# Review of a minibinder against a GCN5 family acetyltransferase

Target, a gammaproteobacterial GCN5 family acetyltransferase (possibly one domain): MLITLTDVTKNNYEAVCDLSVTDEQLSYVAENVYSIVQSKFNPSYQTRAICLNGEPVGFFMWVPDADRRITIWRFMIDQSHQKKNIGRKALALAIDEIGRTDQLEGNSNLL

Starting binder, 73 residues: MSEDDSPVRVVDEGERVTLIFQRGDRTLPISMERAQFINLIRLALGAPSPKPHEPISDEQWDEDVAAARRLAQ

This is the structural model for those sequences.
């Protein structure tokens, strides 16, 4: 079982938009289509598909702020895949990617 | 201390939560809405998602914070 982060592309965005959360989660997680549209109008918003063996099963969006704050706006796993191995792995990958991106840009000032 | 022992600090700001990860000599502060923090930790644990509009007890909050620290290792 391989969990990866990939770009949201013209080839996978419909699959990402078809993912859903449980009914209990709908009130606090925006639909992925809305988040993807936000990212098209806000170039600093970073989106990723969370994939299981290459198939989209989740999505997250994060934003580097001008004050070096990083905000996770969305993080979801499709309701049929909400097992602890997938969620835990996806979270670890997201934190690591955000940390690596911050270091690579070299404009982080964490004061 | 070793790199493996760096704790994550959880700052409860009410409607928002900030996780502060120690990465060497730098910190990485990541903010999110309170409900998103709880959802994210429970997804990582494979635990039931929080119900909308249901208050989280202080005990459940402390457990979620402790879990966040374990996942940051």

The binder's third strand paired with the target strand bearing Ile70 and Ile72. Its first helix lay against target Tyr28, Phe75 and Leu91, and the following loop reached target Glu24 and Gln25. All structures and binding changes here were computed, with none measured experimentally.

Mutations refer to the binder. Each candidate was made from, and compared with, the best design so far, called the reference.

## 1. p.Leu40Ile/p.Lys51Arg

Leu40, in the first helix, rested on target Phe75 and Leu91; loop residue Lys51 grazed target Glu24. The predicted effect was positive, and this candidate became the reference. Ile40 kept both partners, Arg51 brushed target Glu24 and Tyr28, and binder Asn39 gained a hydrogen bond to the target's Phe75 backbone. Neither mutation could be credited alone.

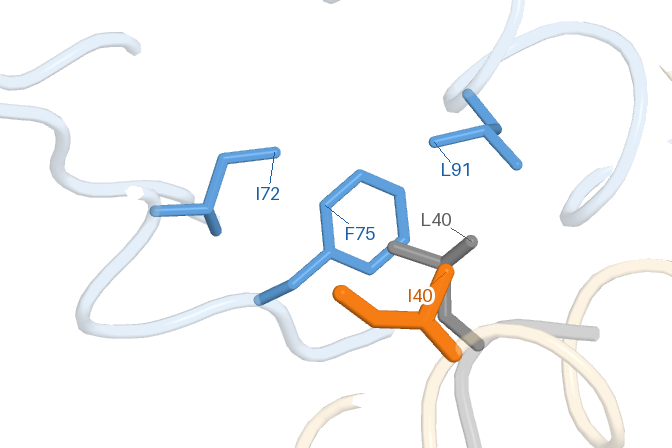
Close-up of p.Leu40Ile with target Ile72, Phe75 and Leu91 (old side chain gray, new orange, target blue). Only one of the repeated predictions is pictured each time, with dashes for its possible hydrogen bonds; only those that persist from model to model count as bonds in the text.

## 2. p.Arg26Leu/p.Gly46Val

Arg26, on the third strand, formed a salt bridge with target Asp102, while loop residue Gly46 skimmed target Gln82, Lys83 and Lys84. Predicted affinity decreased sharply. Leu26 lay against target Gly99 and Gln103, and Val46 against Lys84. Losing the charge pair, or glycine's backbone freedom, may have been responsible.

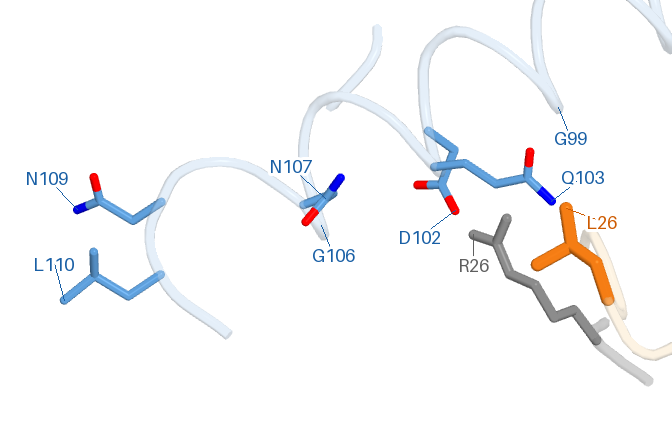
Close-up of p.Arg26Leu near target Gly99, Asp102 and Gln103.

## 3. p.Leu43Arg/p.Leu71Ser

Leu43, in the first helix, nestled among target Phe75, Ile77 and Gln82; Leu71, in the second, leaned on target Arg88. The candidate ranked far lower. The model could not place it reliably, so its contacts were unknown. A charge in a largely nonpolar pocket and lost packing at position 71 were both plausible causes.

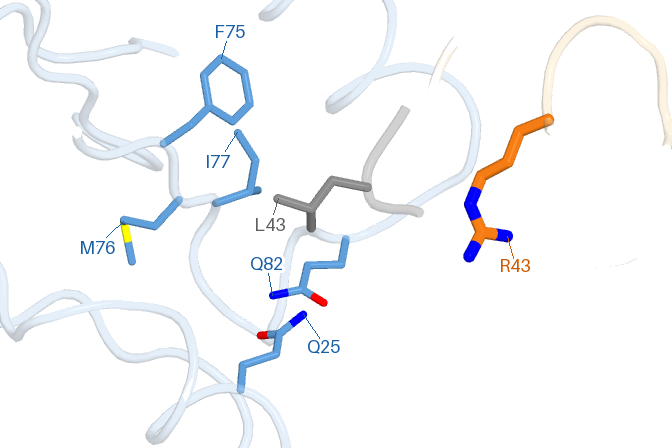
Close-up of p.Leu43Arg, overlaid on the reference's pose, with target Phe75, Ile77 and Gln82.

## 4. p.Phe21Ile/p.Ala72Leu

Phe21, on the second strand, contacted target Ile95, while Ala72, in the second helix, had no consistent partner. The pair was predicted to improve binding greatly and was carried into the new reference. Ile21 retained the contact, and Leu72 reached target Leu91 and Ile95, probably covering more of that hydrophobic helix face. Binder Gln36 also gained a hydrogen bond to the target's Phe75 backbone.

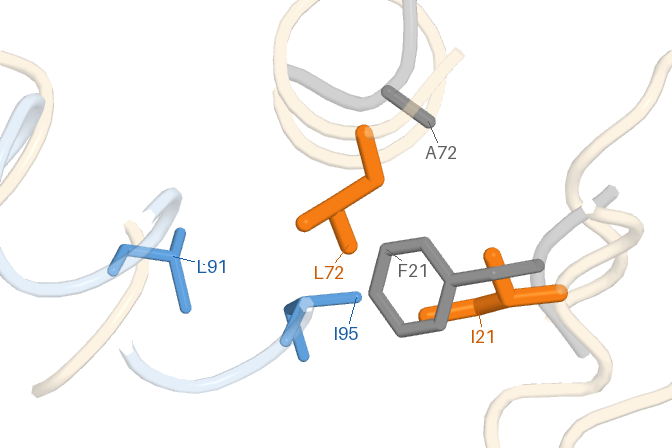
Close-up of p.Phe21Ile/p.Ala72Leu with target Leu91 and Ile95.

## 5. p.Leu28Met/p.Arg51Ile

Leu28, on the third strand, touched target Ile70 and Gly99, and Arg51 by now formed a salt bridge with target Glu24. Predicted affinity was essentially unchanged, so the reference stayed. Met28 lay on target Ile98 and Gly99, while Ile51 lost contact, suggesting that the bridge was dispensable.

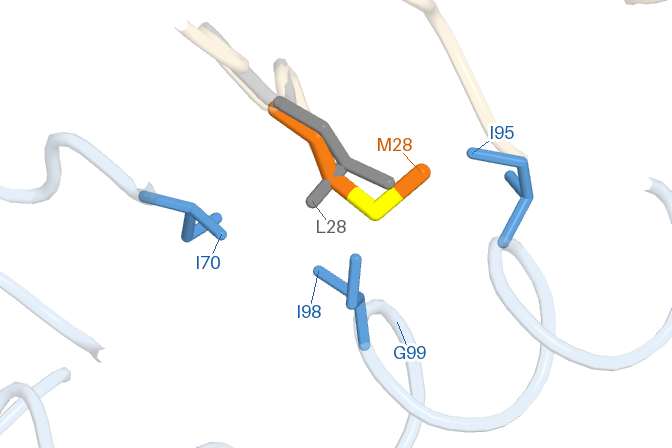
Close-up of p.Leu28Met with target Ile70, Ile95, Ile98 and Gly99.

## 6. p.Asp5Leu/p.Leu19Met

Neither Asp5, in a loop, nor Leu19, on the second strand, held a target contact. The candidate ranked level with the reference. Both replacements also stayed clear of the target, which probably explained the neutral result.

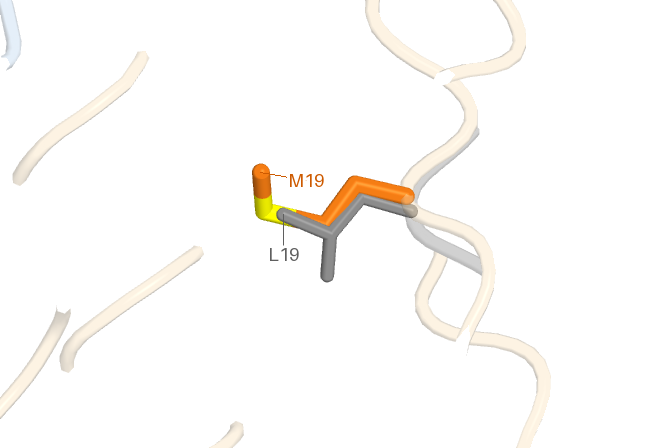
Close-up of p.Leu19Met, with no target residue near enough to draw.

## 7. p.Ile30Phe/p.Arg51His

Ile30, on the pairing strand, fitted against target Ile70, Ile72 and Ile98; Arg51 paired with target Glu24. By the model, this candidate was less likely to bind. Phe30 added target Ile95, but His51 only grazed Glu24, and binder Gln36 lost its bond to the target backbone. The ring may have been too bulky for this site.

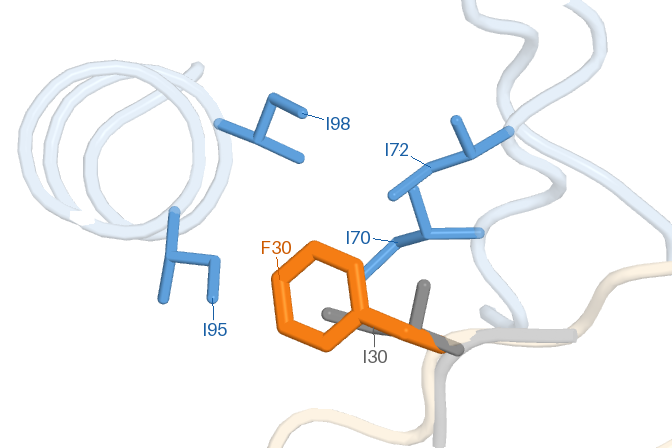
Close-up of p.Ile30Phe with target Ile70, Ile72, Ile95 and Ile98.

## 8. p.Leu43Tyr/p.Leu45Glu

Leu43 occupied the target's Phe75, Ile77 and Gln82 pocket, and nearby Leu45 brushed target Lys84. The predicted effect was negative. Tyr43 additionally reached target Met76, and Glu45 formed a salt bridge with target Arg88. However, binder Asn39 lost target Gln25 and Tyr28, and binder Pro50 lost its hydrogen bond to Tyr28. The larger tyrosine may have displaced the helix.

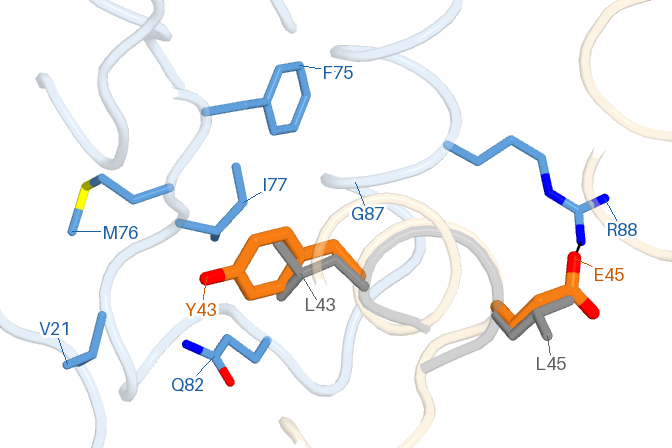
Close-up of p.Leu43Tyr/p.Leu45Glu with target Phe75, Met76, Ile77, Gln82 and Arg88.

## 9. p.Gln36Lys/p.Leu45Arg

In the first helix, Gln36 hydrogen-bonded to the target's Phe75 backbone, and Leu45 skimmed target Lys84. The ranking hardly moved. Lys36 bonded to the target's Trp73 backbone instead, perhaps offsetting the like charge of nearby target Arg74. Arg45 remained peripheral.

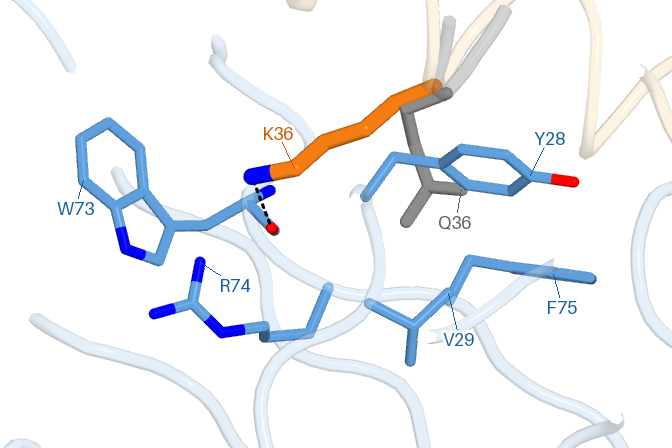
Close-up of p.Gln36Lys with target Trp73, Arg74 and Phe75.

## 10. p.Ala47Ile/p.Arg51Glu

Loop residue Ala47 had no regular partner, whereas Arg51 bridged to target Glu24. The predicted effect was neutral. Ile47 found no partner either, and Glu51 scarcely met Glu24. Tolerance of a charge reversal suggested that this salt bridge contributed little.

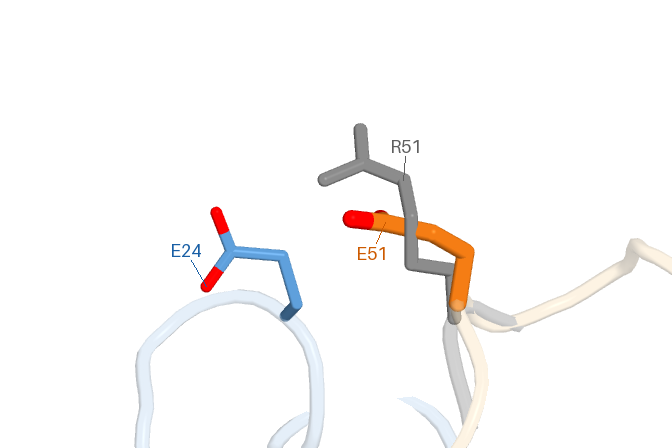
Close-up of p.Arg51Glu with target Glu24.

## 11. p.Arg51Glu/p.Leu72Ala

Arg51 paired with target Glu24, and Leu72 covered target Leu91 and Ile95. Together the mutations were predicted to impair binding severely. Glu51 sat near the like-charged Glu24, and Ala72 fell out of contact. Since candidate 10 had tolerated Glu51, losing the leucine was the likelier cause.

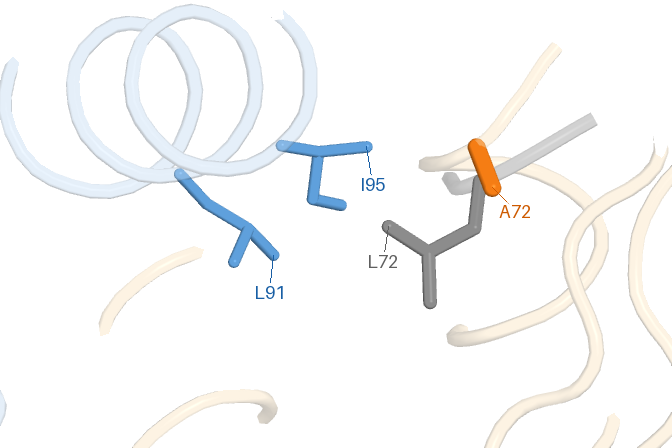
Close-up of p.Leu72Ala with target Leu91 and Ile95.

## 12. p.Ala35Phe/p.Leu43Val

Ala35, in the first helix, faced target Tyr28, while Leu43 spanned target Phe75, Ile77 and Gln82. Predicted affinity decreased. Phe35 still met Tyr28, but Val43 reached only Ile77. Valine probably underfilled the pocket, although the added bulk at position 35 could also have mattered.

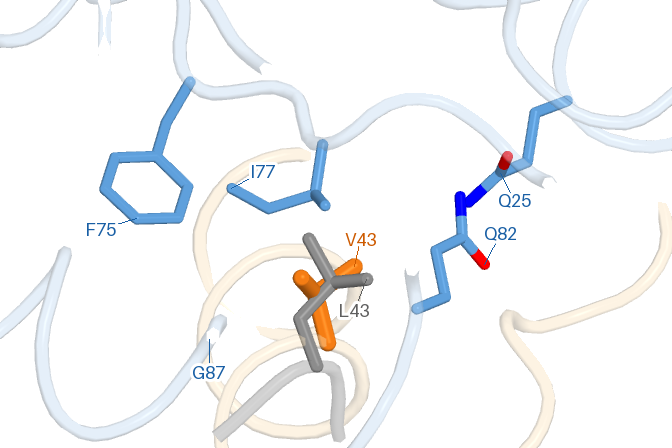
Close-up of p.Leu43Val with target Phe75, Ile77 and Gln82.

## 13. p.Ala35Ser/p.Ala44Met

These first-helix alanines touched target Tyr28 and Arg88, respectively. The model rated the candidate much less likely to bind. Ser35 kept Tyr28, and Met44 contacted target Arg88 and Leu91, with a backbone hydrogen bond to Arg88. Binder Pro50 no longer stacked against target Tyr28. Crowding by methionine or serine's polarity may have outweighed the gains.

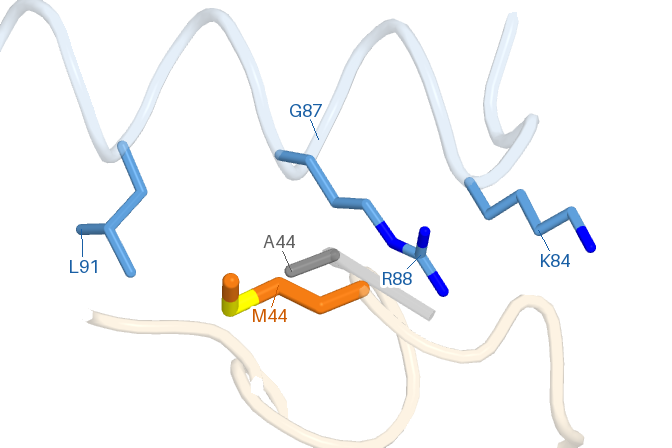
Close-up of p.Ala44Met with target Lys84, Gly87, Arg88 and Leu91.

## 14. p.Ala44Met/p.Ser49Met

Ala44 abutted target Arg88, and loop residue Ser49 hydrogen-bonded to target Gln25. The predicted effect was strongly negative. Met44 again reached target Leu91, which binder Ile40 now lost. Met49 lay across target Glu24, Gln25 and Tyr28 without serine's bond. Two large declines sharing Met44 suggested limited room there, though it was never tested alone.

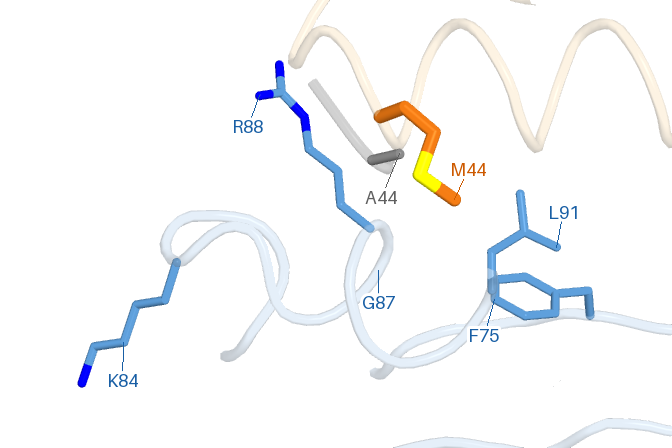
Close-up of p.Ala44Met with target Phe75, Gly87, Arg88 and Leu91.

## 15. p.Ile30Leu/p.Leu72Val

Ile30 contacted target Ile70, Ile72 and Ile98; Leu72 contacted target Leu91 and Ile95. The candidate ranked lower. Leu30 lost Ile98, and the shorter Val72 lost Leu91. Both positions stayed hydrophobic, so shape and reach appeared to matter too.

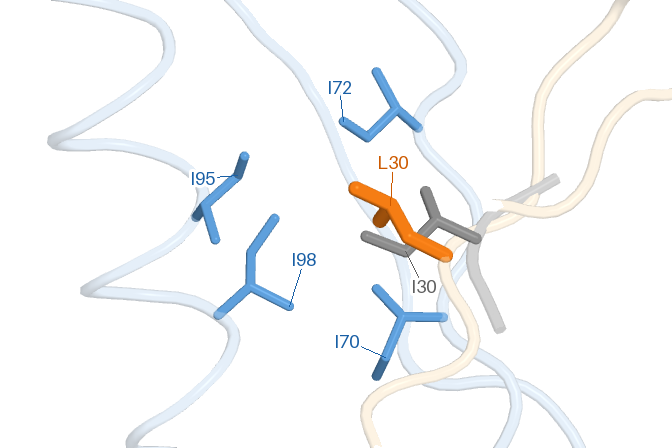
Close-up of p.Ile30Leu with target Ile70, Ile72, Ile95 and Ile98.

## 16. p.Ile41Val/p.Arg51His

Ile41, in the first helix, grazed target Leu91, and Arg51 bridged to target Glu24. Predicted affinity held steady. Val41 lost contact, His51 only brushed Glu24, and binder Gln36 lost its bond to the target backbone. Tolerance of His51 here pointed to Phe30 as the likely liability in candidate 7.

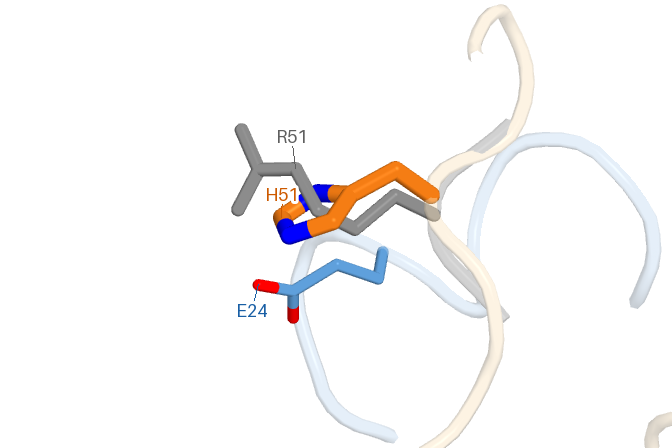
Close-up of p.Arg51His with target Glu24.

## 17. p.Ser31Tyr/p.Arg51Met

Ser31 made backbone hydrogen bonds with target Ile70 and Ile72, while Arg51 paired with target Glu24. This combination was predicted to impair binding. Tyr31 kept those bonds and added target Arg69; Met51 rested on Glu24. Binder Ile30 and Met32 lost their packing against target Ile70 and Ile72, respectively. Given the tolerance at position 51, tyrosine probably disturbed the fit between the strands.

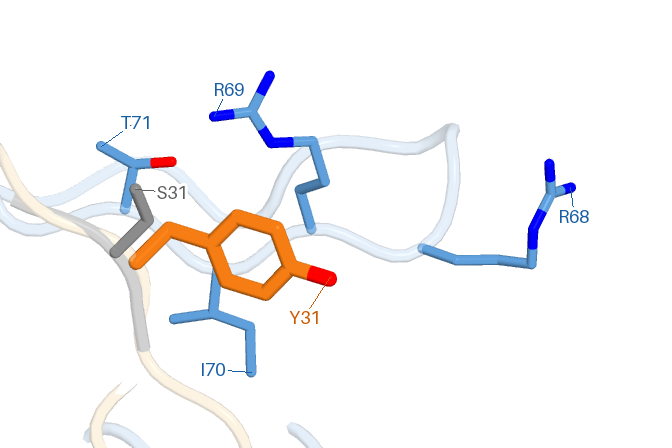
Close-up of p.Ser31Tyr with target Arg68, Arg69, Ile70 and Thr71.

## 18. p.Arg26Gln/p.Leu71Lys

Arg26 hydrogen-bonded to the target's Gly99 backbone, and Leu71 lay along target Arg88. Predicted affinity decreased steeply. Gln26 kept its bond and added one to target Asp102, but Lys71 put a positive charge beside Arg88. Repulsion was a plausible cause, though losing Arg26 may also have contributed.

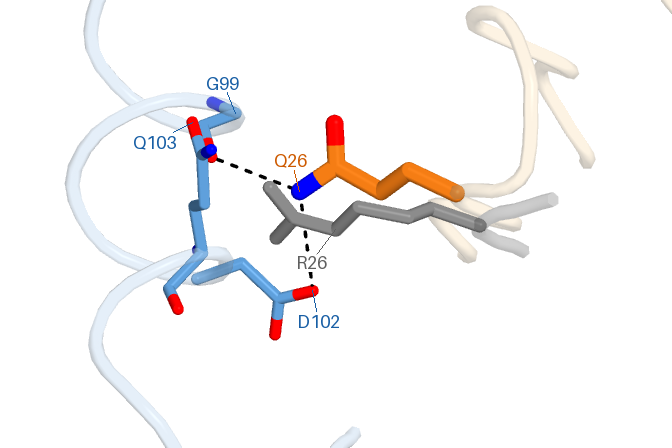
Close-up of p.Arg26Gln with target Gly99, Asp102 and Gln103.

## What the predictions favored

Candidate 4 was the best overall, carrying p.Phe21Ile/p.Leu40Ile/p.Lys51Arg/p.Ala72Leu. It ranked far higher than the starting binder, with a confidently predicted interface.

Its sequence: MSEDDSPVRVVDEGERVTLIIQRGDRTLPISMERAQFINIIRLALGAPSPRPHEPISDEQWDEDVAAARRLLQ

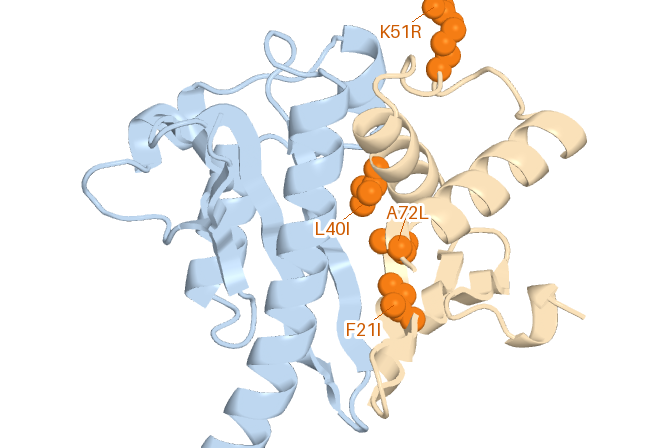
The final complex, with the target pale blue, the binder pale orange and side chains differing from the start as orange spheres.

The predictions favored well-fitted aliphatic side chains on the target's hydrophobic surface. The clearest case was binder Leu72 on target Leu91 and Ile95, accompanied by binder Ile21 and Ile40. Binder Ile30 suited target Ile70, Ile72 and Ile98, beside the backbone pairing at binder Ser31. Binder Leu43 suited the pocket at target Phe75 and Ile77, and binder Leu71 the side chain of target Arg88.

The better designs also kept binder Arg26 near target Gly99 and Asp102, Ser49 on target Gln25, and alanine at binder positions 35 and 44. Binder position 51 accepted varied chemistry.

Because mutations came in pairs, these assignments remained inferences. The predictions argued against extra bulk at binder positions 30, 31, 43 and 44, shorter side chains at 43 and 72, and positive charge at 43 or 71. Added contacts did not reliably compensate for a disturbed fit.